# Fitting a helical minibinder to a halobacterial STAS domain

An arginine projected from one helix of the target, a STAS domain-containing protein from Halobacteria, about a turn away from a phenylalanine. Methionines, leucines and acidic residues lay farther along the same site, which faced a minibinder of 94 residues.

Target sequence: MNDDTHLSLMRVGENMIASLPPHPSDSTIDELQERVLTRLNQTDAERINGVILDVESVQTVDSFFARTIVETAKMVELMGVRPVLVGISPPIAITATELGFDLGNIDTALNTDTALDMLSDDIQ

Starting binder: SARRPLRRLRRLRELARELREAVEEAESEEDFEEIRELIEELYDEAREVLREFRAENGFISPEVLREYRSIMRALHELADELEEREAEEEAEEQ

This is the structural model for those sequences.
Amino acid sequence: MNDDTHLSLMRVGENMIASLPPHPSDSTIDELQERVLTRLNQTDAERINGVILDVESVQTVDSFFARTIVETAKMVELMGVRPVLVGISPPIAITATELGFDLGNIDTALNTDTALDMLSDDIQ
Amino acid sequence: SARRPLRRLRRLRELARELREAVEEAESEEDFEEIRELIEELYDEAREVLREFRAENGFISPEVLREYRSIMRALHELADELEEREAEEEAEEQ
Repeated sequence: MNDDTHLSLMRVGENMIASLPPHPSDSTIDELQERVLTRLNQTDAERINGVILDVESVQTVDSFFARTIVETAKMVELMGVRPVLVGISPPIAITATELGFDLGNIDTALNTDTALDMLSDDIQ
Repeated sequence: SARRPLRRLRRLRELARELREAVEEAESEEDFEEIRELIEELYDEAREVLREFRAENGFISPEVLREYRSIMRALHELADELEEREAEEEAEEQ
């Protein structure tokens, strides 16, 4: 296990933070999606209110990465959970536009602290 | 029951596979744009299957989710191949 191939999932309150290493492989990005969605789909587990997809540390971005992250956010939303994208780079935003995704419907934040604040306001 | 949603998703995967041949043969701007539109339609259809399943069942079965993710990977790869082919054709016009 090394930092270039290891993703992180952690629970913070009612939310989950999914983070990627600086140089994620296609399989690491795919695994993040699988683990996030599998966790949200567990009916016997404690409910998750929001998912923070944290890509702030990512230094290498290609089309597969961008498409998969945006699709993950859309799937989280489809499952009735609020997604927040943290650290979105211009290449990811451009790819979302090319795929016809409306990023305006998916919240973004500069960092995880802001994202957690956004999700806390939703609980009111 | 997951039988019908899985059949729809598998059919979309087969259509994506057929589109790969069209990507390899594409030459004109009209070819590339037509294929791009078809890829977008496959994305929309797959998401609709998932949305309908969740609306009817309140969750998404692991089998349906697995098949959906498989199609998304195939469509991502296809879209990337289309972009590469389009760039190759533009360079050859030099």

All structures were computed, and each reported effect rested on a prediction model's score for the interface, with nothing measured. Every design carried binder mutations made in the parent sequence, meaning the best design up to that point, and was compared with it.

## Helix 3 opposite target Asp30

Arg69Tyr lowered predicted affinity. Arg69, in binder helix 3, had formed a salt bridge with target Asp30, hydrogen-bonded to that residue's backbone and to Gln33, and rested against Glu34. Tyrosine offered no positive charge to this acidic patch, and the model could not place the variant reliably.

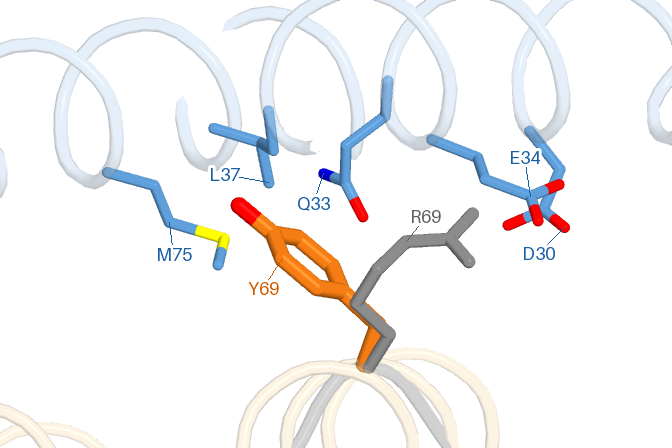
Arg69Tyr is laid onto the parent's pose near target Asp30, Gln33 and Glu34, with the old side chain gray, the new one orange and target residues blue. Only one of the repeated predictions is pictured each time, with dashes for its possible hydrogen bonds; only those that persist from model to model count as bonds in the text.

Arg69His gave a far poorer predicted binder, again with an uncertain pose. Histidine is shorter than arginine and mostly neutral, so it probably could not span the same polar partners.

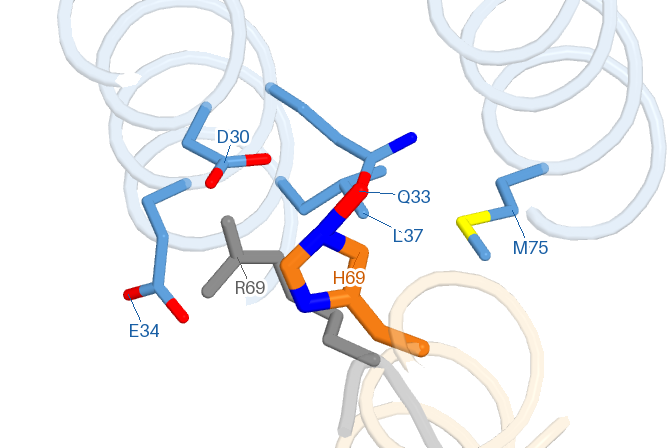
Arg69His is shown with target Asp30, Gln33, Glu34 and Leu37.

Arg69Pro was also inferior by the score and yielded no dependable complex. Proline removed the charge and side-chain hydrogen-bond donors, and may have distorted the helix as well. The parent kept Arg69.

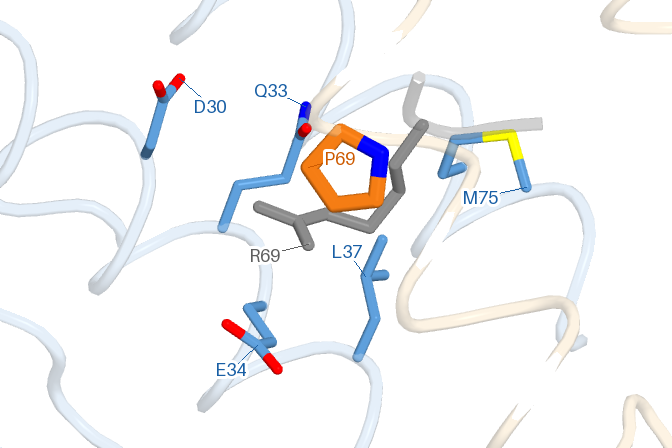
Arg69Pro is shown with target Asp30, Gln33, Glu34 and Leu37.

## The face formed by helices 2 and 3

Arg47Thr/Leu65Met/Glu83Asp was expected to hurt binding. In helix 2, Arg47 had paired with target Glu71 and touched Phe101. In helix 3, Leu65 had lain against target Leu37, and Glu83 had formed a salt bridge with target Arg67. Losing a charge, reshaping a hydrophobic contact or shortening an acid could each have mattered, and the uncertain pose did not distinguish them.

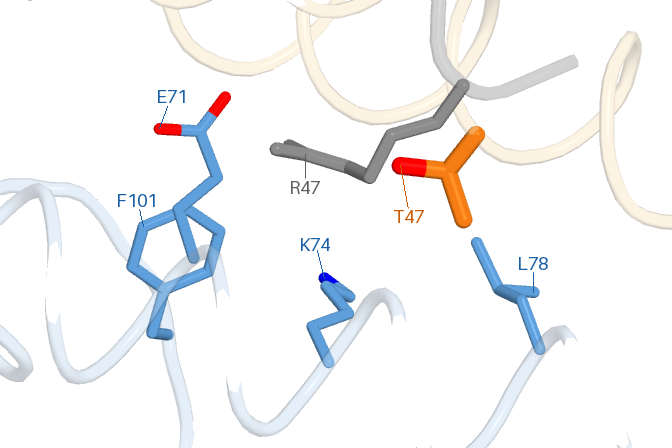
Arg47Thr is shown with target Glu71, Lys74, Leu78 and Phe101.

Asp80His left predicted affinity about unchanged. Asp80, in helix 3, had a hydrogen bond to target Ser63 and a salt bridge to Arg67, whereas histidine only grazed Ser63. Those bonds therefore seemed dispensable, although the parent retained aspartate.

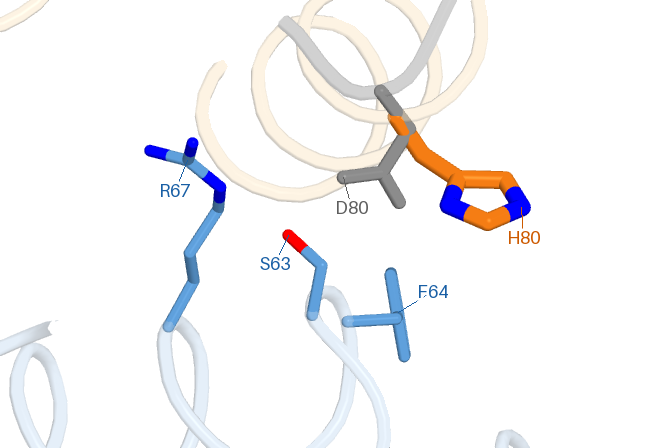
Asp80His is shown with target Ser63, Phe64 and Arg67.

Tyr43Arg made a poorer predicted binder. The tyrosine in helix 2 had leaned on target Leu99, and the variant had no trustworthy pose. Arginine may have fitted that hydrophobic neighbor less well, or been repelled by nearby target Arg67.

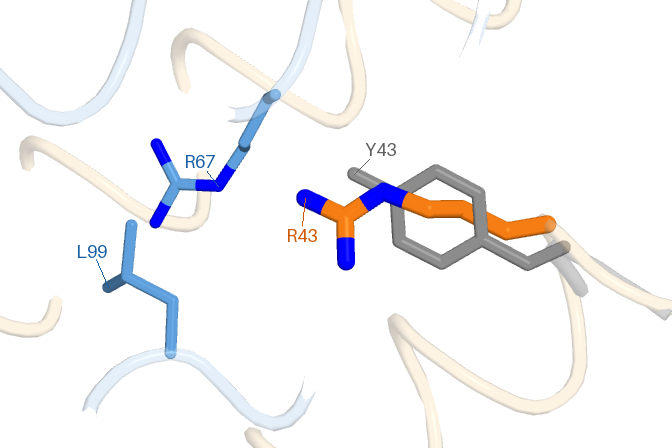
Tyr43Arg is shown with target Arg67 and Leu99.

With Leu50Lys, predicted affinity was lower. Leu50, also in helix 2, had only brushed target Met75, yet its replacement left the docking uncertain. A charge was plausibly costly beside the nonpolar side chains of target Met75 and Leu78.

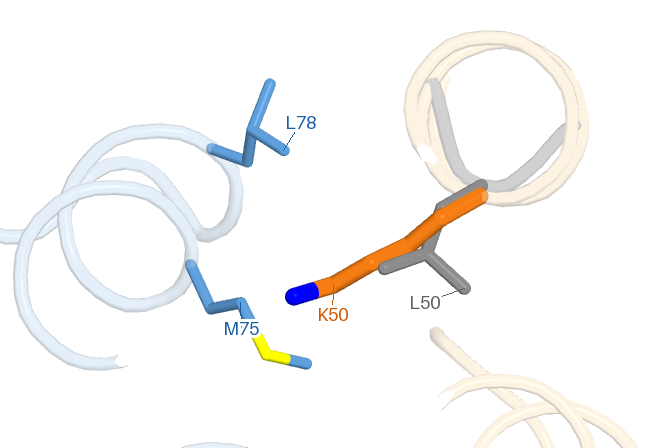
Leu50Lys is laid onto the parent's pose beside target Met75 and Leu78.

Arg54Met/Ile60Asn/Met72Lys was far inferior by the score. Arg54, in helix 2, had lain along target Leu78 and Met79 and hydrogen-bonded to their backbone. Ile60, in the following loop, had a backbone hydrogen bond to target Asn41, and Met72, in helix 3, had rested on target Glu71. No reliable pose emerged. Making two hydrophobic positions polar may have been costly, but no single mutation could be blamed.

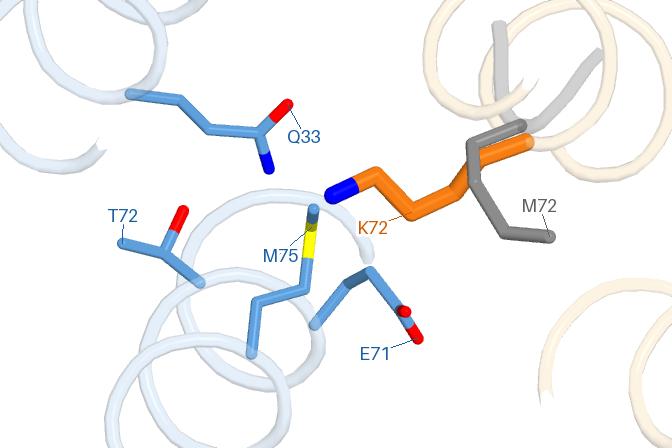
Met72Lys is laid onto the parent's pose near target Gln33, Glu71, Thr72 and Met75.

Glu77Lys was expected to help binding and entered the parent sequence. Neither residue at this helix 3 position held a steady contact with the target, so contacts did not explain the gain. One possibility was a better long-range charge match to an acidic target.

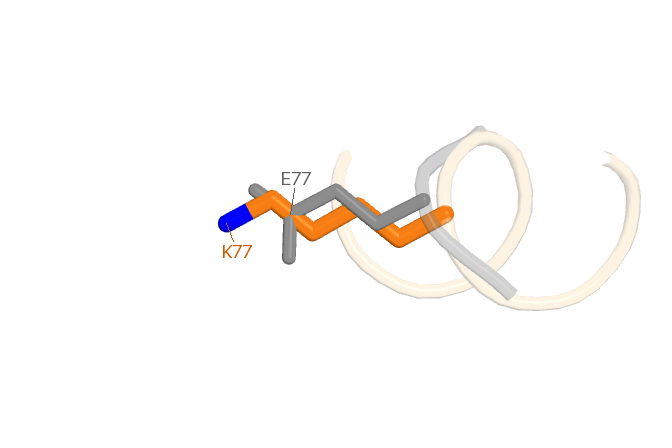
Glu77Lys is shown with no target residue close enough to be drawn.

Arg54Ser sharply lowered predicted affinity. In the new parent, Arg54 lay against target Met79 and hydrogen-bonded to its backbone. Serine was probably too short to cover this spot, and the model found no convincing complex.

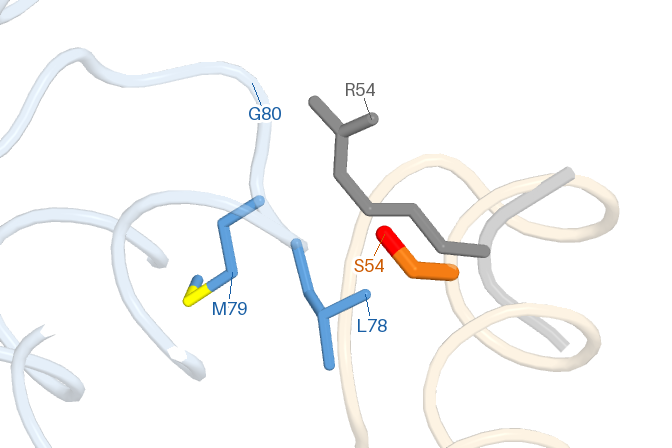
Arg54Ser is shown with target Leu78, Met79 and Gly80.

## Helix 3 around target Phe64 and Arg67

Ala79Thr/Asp80Asn/Glu83Ala produced a much poorer predicted binder. Binder Ala79 had just reached target Arg67, Asp80 and Glu83 had both formed salt bridges with it, and Asp80 had also bonded to target Ser63. The variant, whose placement was uncertain, lacked both acids. Since Asp80His had been tolerated, suspicion fell on the loss of Glu83 or the bulkier threonine, though neither was isolated.

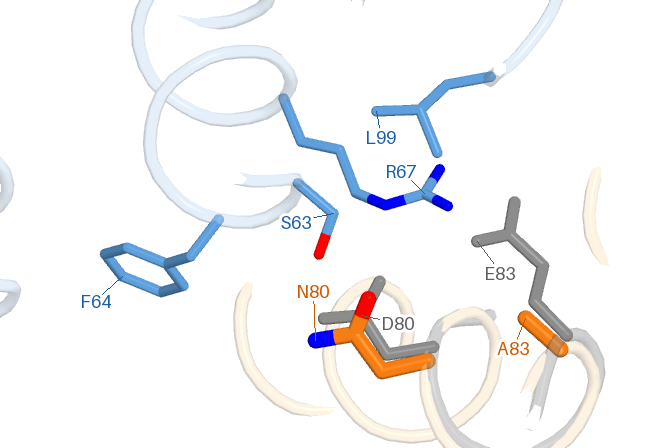
Asp80Asn and Glu83Ala are laid onto the parent's pose near target Ser63, Phe64 and Arg67.

Phe59Tyr/Arg69Gln/Asp80Glu was inferior by the score. In the binder loop, Phe59 had skimmed target Asn41 and Thr43, while tyrosine made no lasting contact. Gln69 gave up arginine's bonds and only brushed target Gln33, Glu34 and Leu37. Glu80 lost the bonds to target Ser63 and Arg67 and brought its negative charge near Asp62. Small gains at binder Arg54, Arg73 and His76 did not compensate. The result fitted the earlier losses at position 69, without proving that position responsible.

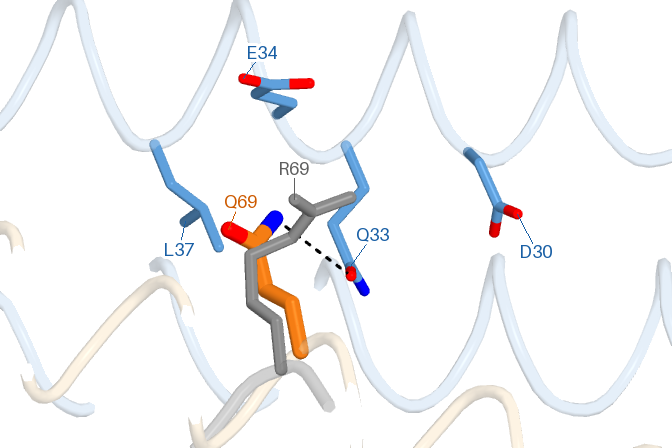
Arg69Gln is shown with target Asp30, Gln33, Glu34 and Leu37.

His76Asn was expected to hurt. The histidine in helix 3 had rested against target Arg67, and asparagine touched both Arg67 and Phe64, so no lost contact accounted for the decline. The ring may have filled the space better than a small amide.

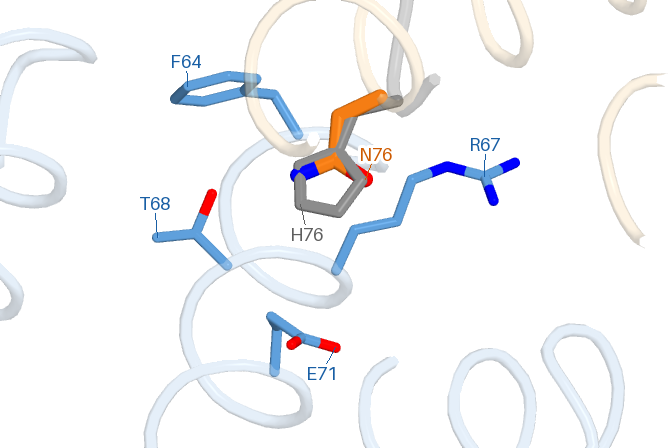
His76Asn is shown with target Phe64, Arg67, Thr68 and Glu71.

Asp80Gln raised predicted affinity greatly and was carried forward. Glutamine exchanged aspartate's bonds to target Ser63 and Arg67 for simple packing against Ser63. Elsewhere, binder Arg54 gained contact with target Leu78, and binder Ile60 and Leu65 with target Met79, suggesting a better seating overall. A neutral residue may have suited the neighborhood of target Asp62, but histidine had brought no gain, so glutamine's length and flexibility probably mattered too.

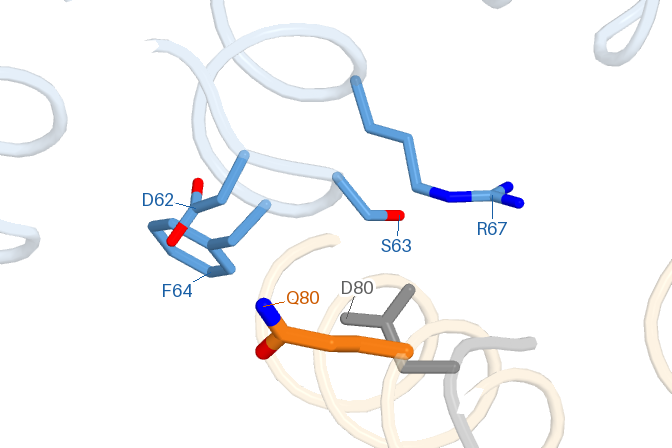
Asp80Gln is shown with target Asp62, Ser63, Phe64 and Arg67.

Glu83Asp, now on its own, was a poorer predicted binder. In this parent, Glu83 both hydrogen-bonded to target Ser63 and paired with Arg67. Aspartate kept only the salt bridge, and the distant contact between binder Ile60 and target Met79 disappeared. Glutamate's extra methylene apparently let it reach both partners.

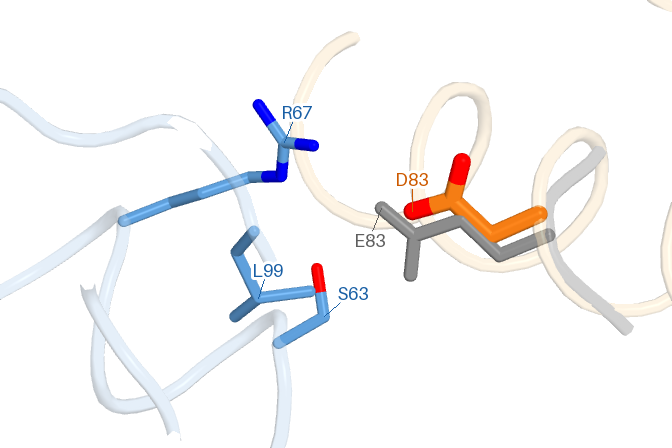
Glu83Asp is shown with target Ser63, Arg67 and Leu99.

His76Asn, repeated in the parent carrying Gln80, again lowered predicted affinity. Histidine had nestled among target Phe64, Arg67 and Thr68. Asparagine still touched the first two and hydrogen-bonded to Thr68, but that new bond seemingly could not make up for the ring's broader surface.

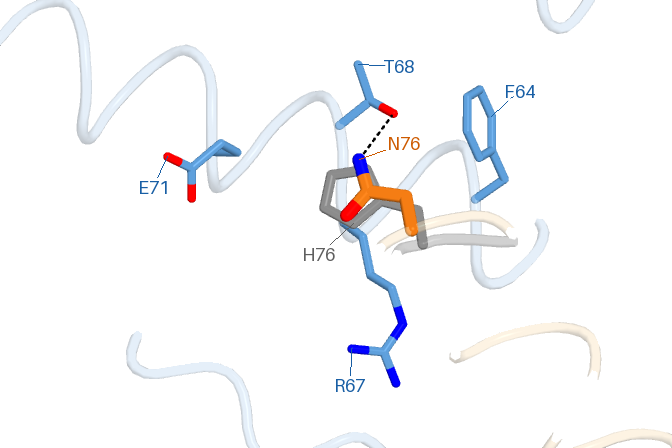
His76Asn is shown in this parent with target Phe64, Arg67, Thr68 and Glu71.

## The edges beside target Met79 and Asp30

Arg51Lys/Arg54Met/Arg73Phe was superior by the score and became the parent sequence. In helix 2, Lys51 lightly touched target Leu78, where Arg51 had lacked a steady partner. Met54 stayed against target Met79 but lost arginine's backbone hydrogen bonds and its contact with Leu78. In helix 3, Phe73 gave up a salt bridge to target Asp30, remained against that residue and also reached Phe64. Binder Gln80 gained a hydrogen bond to target Asp62.

Added nonpolar packing may have outweighed the lost bonds, though the credit belonged to the three mutations together. Arg54Met had also appeared in a much poorer design, a reminder that a combination says little about any one member.

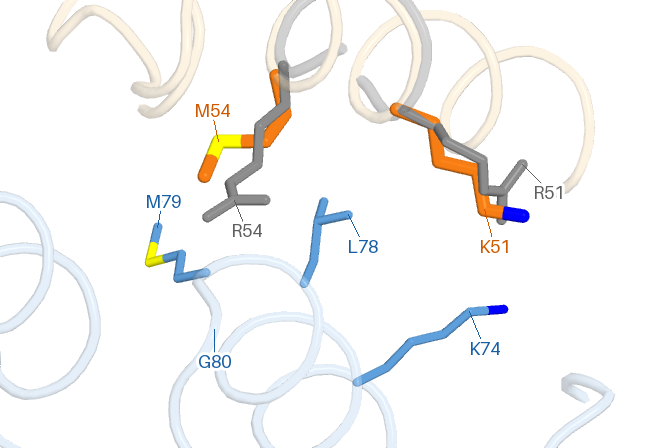
Arg54Met and Arg51Lys are shown with target Lys74, Leu78, Met79 and Gly80.

## The whole interface

The best design overall carried Arg51Lys/Arg54Met/Arg73Phe/Glu77Lys/Asp80Gln. It was a far better predicted binder than the start, and its interface was modelled with confidence. In this complex, binder Lys77 formed a salt bridge with target Asp26 and touched Phe64, contacts not seen when it was introduced.

Final binder: SARRPLRRLRRLRELARELREAVEEAESEEDFEEIRELIEELYDEAREVLKEFMAENGFISPEVLREYRSIMFALHKLAQELEEREAEEEAEEQ

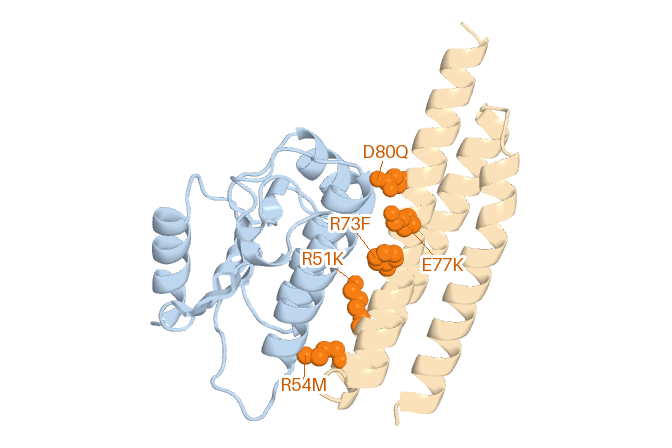
The final complex is shown with the target pale blue, the binder pale orange and the side chains that differ from the start as orange spheres.

The predictions favored a binder whose helix 3 carried most of the interface. Arg69 supplied a long, positive hydrogen-bond donor for target Asp30 and Gln33, and Glu83 an acid long enough to join target Ser63 and Arg67. Between them, the preferred residues were a histidine ring at 76, lysine over glutamate at 77 and a neutral glutamine at 80. Phe73 also lay against target Phe64, though it was never tested alone.

Around target Met75, Leu78 and Met79, the favored design presented nonpolar side chains at binder positions 50, 60 and 65, and a long one at 54, where arginine and methionine both reached Met79. Binder Tyr43 ended up hydrogen-bonded to target Arg67, while Arg47 and Tyr68 engaged target Glu71, although the separate worth of those two was not established. The predictions argued against replacing Arg69, shortening the side chains at 54, 76 or 83, and putting a positive charge at 43 or 50.